The target is the CheW protein from Chthonomonadaceae.

Target sequence: MAPTTEAAERELQLVAFRLARETYGIEIAAINEIIRPQEVTHVPRSAEDLKGIINLRGKIVPIVNLRRRLGLPEAEEPAAEARTSASSQRVIVVNYDGSLVGLEVDSVVGVLRLSETLIEKPAEMVETVDSEFVLGVGKHQDELIILLNVEAVLKPSDVSGR

Starting minibinder sequence: ESKRHRRILRRVEEALKKNGISKKVREEILRRVREHYEEMVREGQIPDTDDENYILFILVEIDKDDNVRLYLLLLDKDGDALLFANIKVPRNQ

Folding the sequences together gives this model.
Amino acid sequence: MAPTTEAAERELQLVAFRLARETYGIEIAAINEIIRPQEVTHVPRSAEDLKGIINLRGKIVPIVNLRRRLGLPEAEEPAAEARTSASSQRVIVVNYDGSLVGLEVDSVVGVLRLSETLIEKPAEMVETVDSEFVLGVGKHQDELIILLNVEAVLKPSDVSGR
Amino acid sequence: ESKRHRRILRRVEEALKKNGISKKVREEILRRVREHYEEMVREGQIPDTDDENYILFILVEIDKDDNVRLYLLLLDKDGDALLFANIKVPRNQ
């Protein structure tokens, strides 16, 4: 049967989330689950991008400090107690190459659909995030959505300069 | 089992039926959704309440390898995520 998008265009199904002042998206198929942050076990001498590890029902899951990985400002006092929003933080557990890794985010926004034809290369408008971490930028309801390159994010920070 | 939980399971089954998913596969998917929801309640990830003010996203598709995929995202009334499920079941199981 024909896709709802009239066949000619492919659409991405994204889970959208907030990190700092921006909205990002990850393809929904990459996500294993979404949980509240848990206390992590710190790993001595680990990369600064690694917050630590958790035990998720018998599986060891590293939790990436996504702000640090992307070079974003540290989470200061949220403006106006939005939060209050410490209670909105989540860990998006993604499945990468058979392994689970957690990405801590400021909040989850929802699920959205973007046509691939409306997704552009991340040239000049993502000055706050290295383009290697961005698959593209799309627009949804007048808001820019930065498609996260999960593979790039999950590559180890190479202490040997790799 | 809370009223919200039962309503979510009903919504999932309706979406699966709309997509022509066999009874056997529907039962397996519903079992896994139920288990995941109950696990999240036990772990304190979501409250086990009858709060009817929630937002529910459900996506059902059949992938290229003939697997049924169910994605589910539940947000509370404040927009905070309560549950995400990503379930893959072979269509001919």

All structures and binding outcomes here are computed predictions, and none has been tested by experiment.

## Step 1: Helix 2 and two strands

The binder changes M40N, F57K and L75V rank far worse than the starting design, which remains the parent. In that design, F57 on strand 1 rests against target G110 and V111. M40 on helix 2 only grazes target E33 and R57, as L75 on strand 2 does target V109 and G110. The variant cannot be placed reliably on the target. Burying a lysine charge may be costly, but no single change can be blamed.

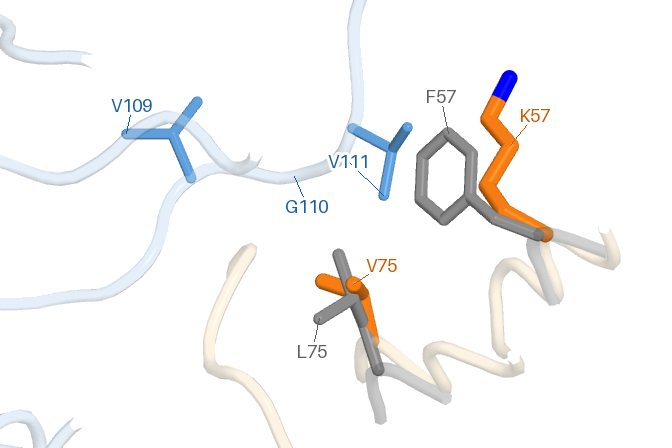
F57K and L75V near target V109, G110 and V111, with old side chains gray, new ones orange and target residues blue. Throughout, dashed lines are the polar contacts of just the one model drawn; the text follows the consensus of the predictions, so the two can differ.

## Step 2: Positions 40, 47 and 71

With M40Y, P47E and Y71F, predicted binding is improved, and all three are carried forward. Where methionine made scant contact, Y40 hydrogen-bonds to target E33 and the I34 backbone and lies against I35. Binder loop position 47 has no lasting contact in either form, and both rings at 71 cover target I28 and A29. The new hydrogen bonds are a plausible cause, though their effect is not isolated.

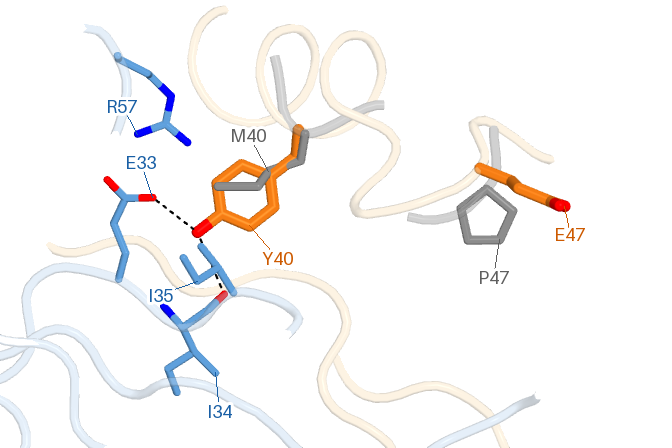
M40Y and P47E, with target E33, I34, I35 and R57.

## Step 3: The loop after helix 2

I46M ranks better and becomes the parent. Neither isoleucine nor methionine stays in contact with the target, so the contacts do not explain the gain.

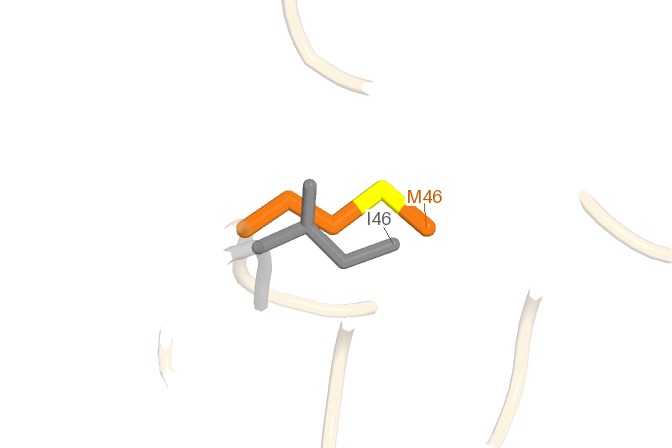
I46M, with no target residue near enough to draw.

## Step 4: Along strand 1

Together, F57Q, L59V and E61R improve predicted binding and give the next parent. Q57 gives up phenylalanine's contact with target G110 but still touches V111 and adds a hydrogen bond to its backbone. The smaller V59 keeps target Q13 and loses I28. R61, replacing a glutamate with no steady partner, hydrogen-bonds to target Q13 and forms a salt bridge with E27. This patch appears to favor polar partners, although the three contributions cannot be separated here.

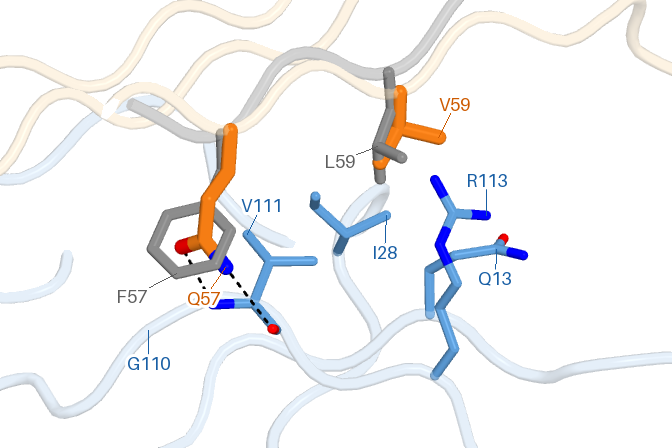
L59V and F57Q beside target Q13, I28, G110, V111 and R113.

## Step 5: Along strand 3

D80Q, L82Y and N86Y sharply reduce predicted binding and are dropped. In the parent, D80 touches and hydrogen-bonds to target S88, L82 brushes target R36, and N86 bonds to the backbone of target I31. No dependable binding arrangement emerges for the variant. The larger side chains may disrupt bonds suited to short ones.

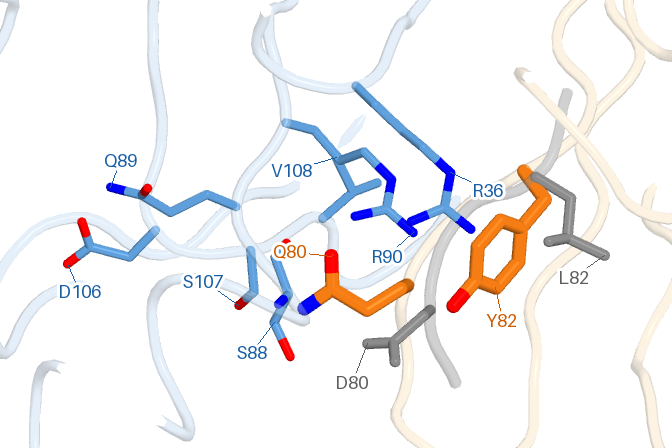
D80Q and L82Y overlaid on the parent's pose, near target R36, S88, R90 and V108.

## Step 6: Positions 40, 82 and 85

Predicted binding is essentially unchanged by Y40R, L82V and A85V, so the parent stays. R40 trades tyrosine's hydrogen bonds for a salt bridge with target E33, but also approaches the positive target R57. Attraction and repulsion may offset each other. Binder position 82 shifts its faint contact from target R36 to R90, and 85 remains without a steady partner.

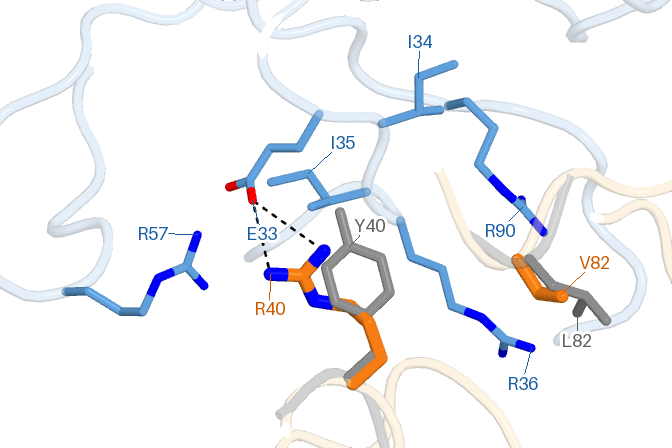
Y40R and L82V with target E33, I34, R36, R57 and R90.

## Step 7: A hydroxyl at 84

F84Y ranks about level with the parent and is not kept. F84 on strand 3 nestles among target I28, I31, N32, E33 and I34. Tyrosine keeps most of this packing, reaches target V15 and hydrogen-bonds to the I28 backbone. Binder V59 and R61 also gain contact with target I28, and binder N86 bonds to the backbone of target A29. Extra contacts need not raise the ranking; the cost of removing water from the hydroxyl may cancel their benefit.

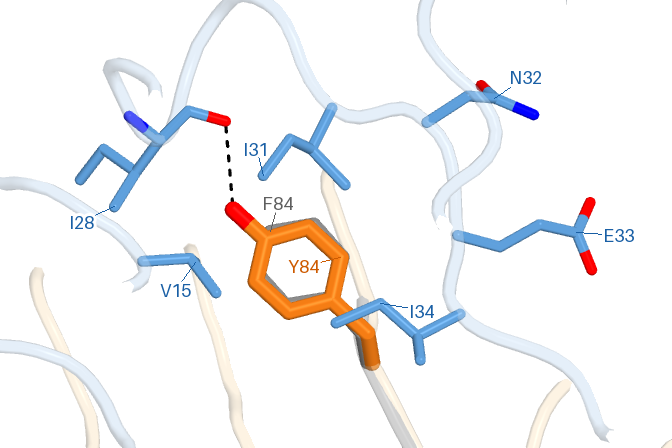
F84Y among target V15, I28, I31, N32, E33 and I34.

## Step 8: A ring at 59

V59Y makes no clear difference to predicted binding, and valine stays. V59 contacts only target Q13, whereas tyrosine extends to V111 and R113. Binder H36 also meets target E33. There seems to be room for a ring here, but little need for one.

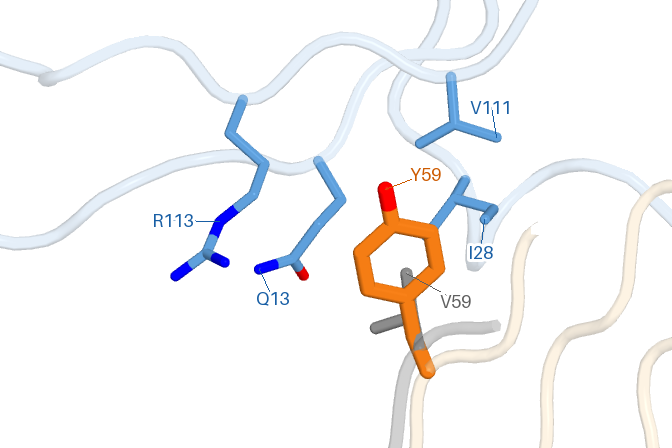
V59Y near target Q13, I28, V111 and R113.

## Step 9: Leucine at 57

Q57L ranks far worse and is discarded. Leucine sits against target G110 and V111 but cannot make glutamine's hydrogen bond to the V111 backbone. Elsewhere, binder V59 loses target Q13, and binder R61 loses its salt bridge to target E27. This single change suggests that the amide helps position strand 1 in a way hydrophobic contact alone does not.

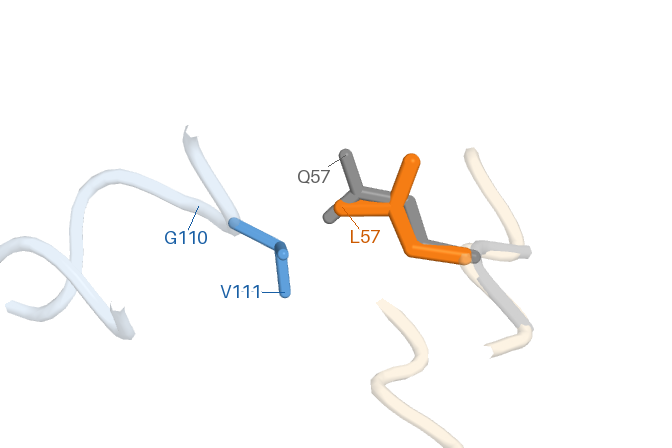
Q57L beside target G110 and V111.

## Step 10: Glycine at 73

Predicted binding is greatly reduced by L73G, so leucine is retained. L73 on strand 2 covers target G110 and V111, and glycine loses both. Binder D80 parts from target S88, and the bridge from binder R61 to target E27 breaks. New contacts from binder H36 and N86 to target E33 and N32, respectively, do not compensate. Glycine probably leaves a gap and may also loosen the strand.

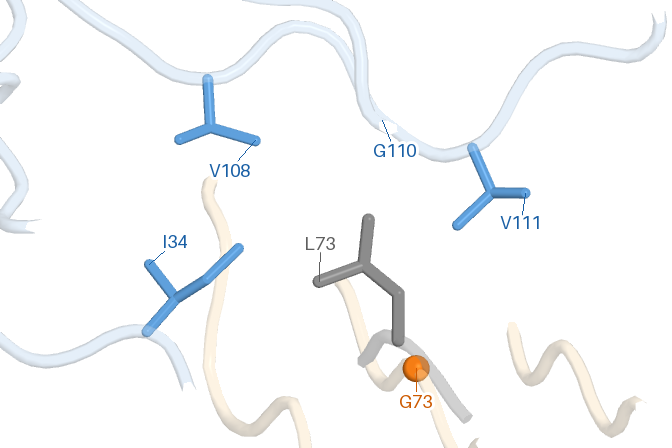
L73G with target I34, V108, G110 and V111.

## Step 11: Tyrosine at 43

E43Y leaves the ranking about the same, and the parent stands. On helix 2, E43 forms a salt bridge with target R57, while tyrosine leans against that arginine instead. Aromatic rings often pair well with arginine, so one interaction may replace the other.

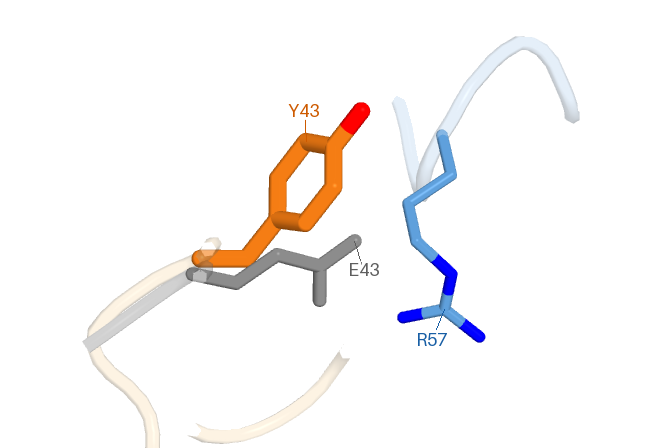
E43Y next to target R57.

## Step 12: A hydroxyl at 71

The reversal F71Y leaves predicted binding unchanged and is not adopted. Both rings lie on target I28 and A29, so the hydroxyl seems unimportant. The salt bridge from binder R61 to target E27 disappears without evident cost.

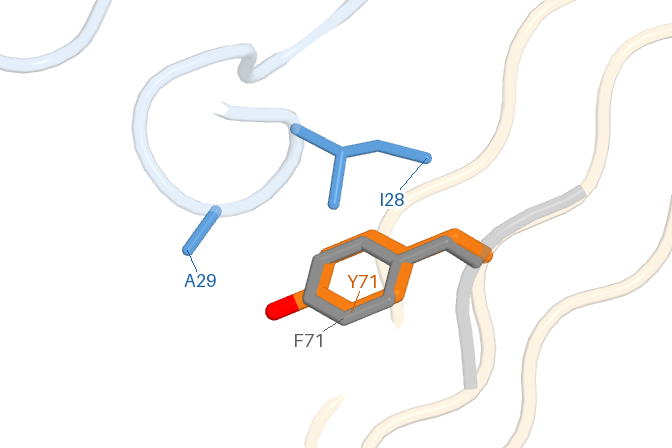
F71Y beside target I28 and A29.

## Step 13: Alanine at 39

E39A ranks on a par with the parent, which is kept. E39 lies along target R57 and pairs with its charge. Alanine loses both interactions, while binder H36 gains contact with target E33. Binder E43 also pairs with that arginine in the parent, which may make E39 dispensable.

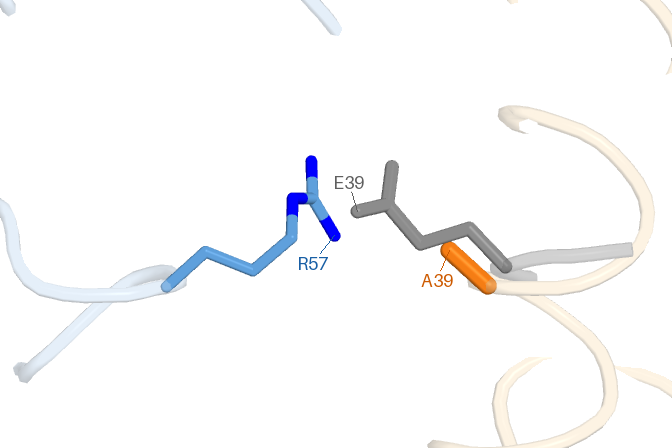
E39A near target R57.

## Step 14: Charge reversal at 61

With R61E, predicted binding is about the same, and arginine stays. Glutamate only skims target Q13, giving up the hydrogen bond to it and the salt bridge to target E27. These bonds appear to add little, which, together with step 9, points to Q57 as the likelier source of the gain in step 4.

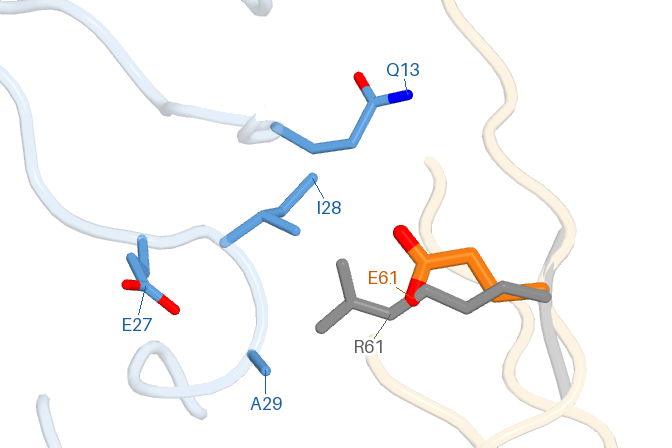
R61E with target Q13, E27, I28 and A29.

## Step 15: Positions 43, 61 and 71

The combination E43D, R61K and F71Y ranks much like the parent and is not carried forward. The shorter D43 still forms a salt bridge with target R57, and Y71 still covers target I28 and A29. K61 lacks arginine's bonds and hardly reaches target Q13, consistent with the tolerance already seen there.

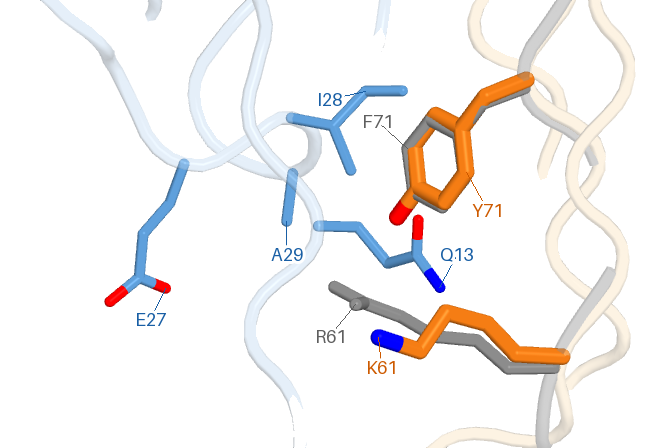
F71Y and R61K near target Q13, E27, I28 and A29.

## Step 16: Positions 40, 44 and 57

Y40V, G44Q and Q57F reduce predicted binding substantially, and the parent is retained. V40 loses the hydrogen bonds to target E33 and I34, while Q44 in the loop loses glycine's slight contact with target R36. F57 covers target G110 and V111 without the backbone bond, and binder R61 no longer bridges to target E27. The missing bonds at 40 and 57 are a likely explanation, though their shares are unknown.

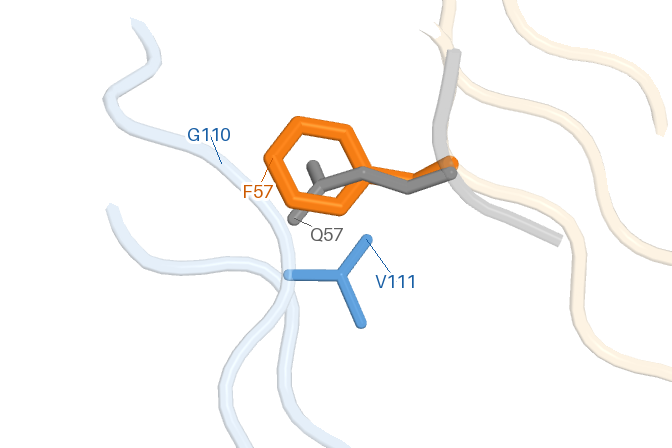
Q57F beside target G110 and V111.

## What this target wants

The best design comes from step 4 and ranks far better than the start. It carries M40Y, I46M, P47E, F57Q, L59V, E61R and Y71F.

Final sequence: ESKRHRRILRRVEEALKKNGISKKVREEILRRVREHYEEYVREGQMEDTDDENYILQIVVRIDKDDNVRLFLLLLDKDGDALLFANIKVPRNQ

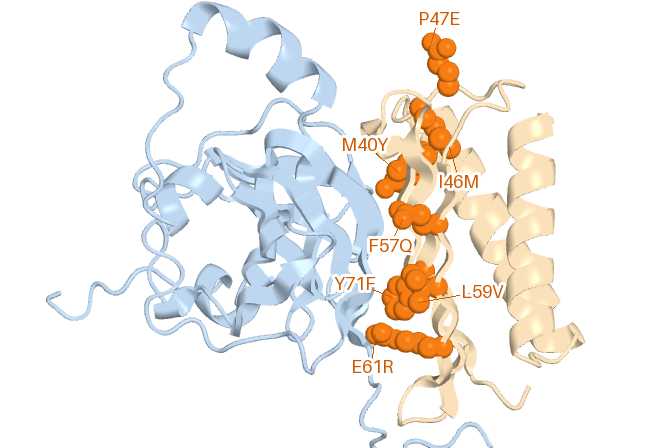
The final complex, with the target pale blue, the binder pale orange and side chains that differ from the start as orange spheres.

The predictions most clearly favor two binder residues at the target's G110–V111 stretch: glutamine at 57 to hydrogen-bond to the backbone, and leucine at 73 for hydrophobic packing. Either phenylalanine or tyrosine serves at 71 and 84, around target I28–I34. Methionine is favored over isoleucine at 46, for reasons the contacts do not reveal.

Evidence from combined changes is less certain. It favors a long polar side chain at 40 that reaches target E33, and keeping the short polar D80 and N86. Binder Q45 and A81 make backbone hydrogen bonds with target R36 and R90, respectively, but neither is varied. Binder positions 39, 43, 59 and 61 each tolerate the single changes tried, even when a salt bridge is lost.

The predictions argue against a purely hydrophobic residue at 57, removing the side chain at 73, and enlarging 80, 82 and 86 together.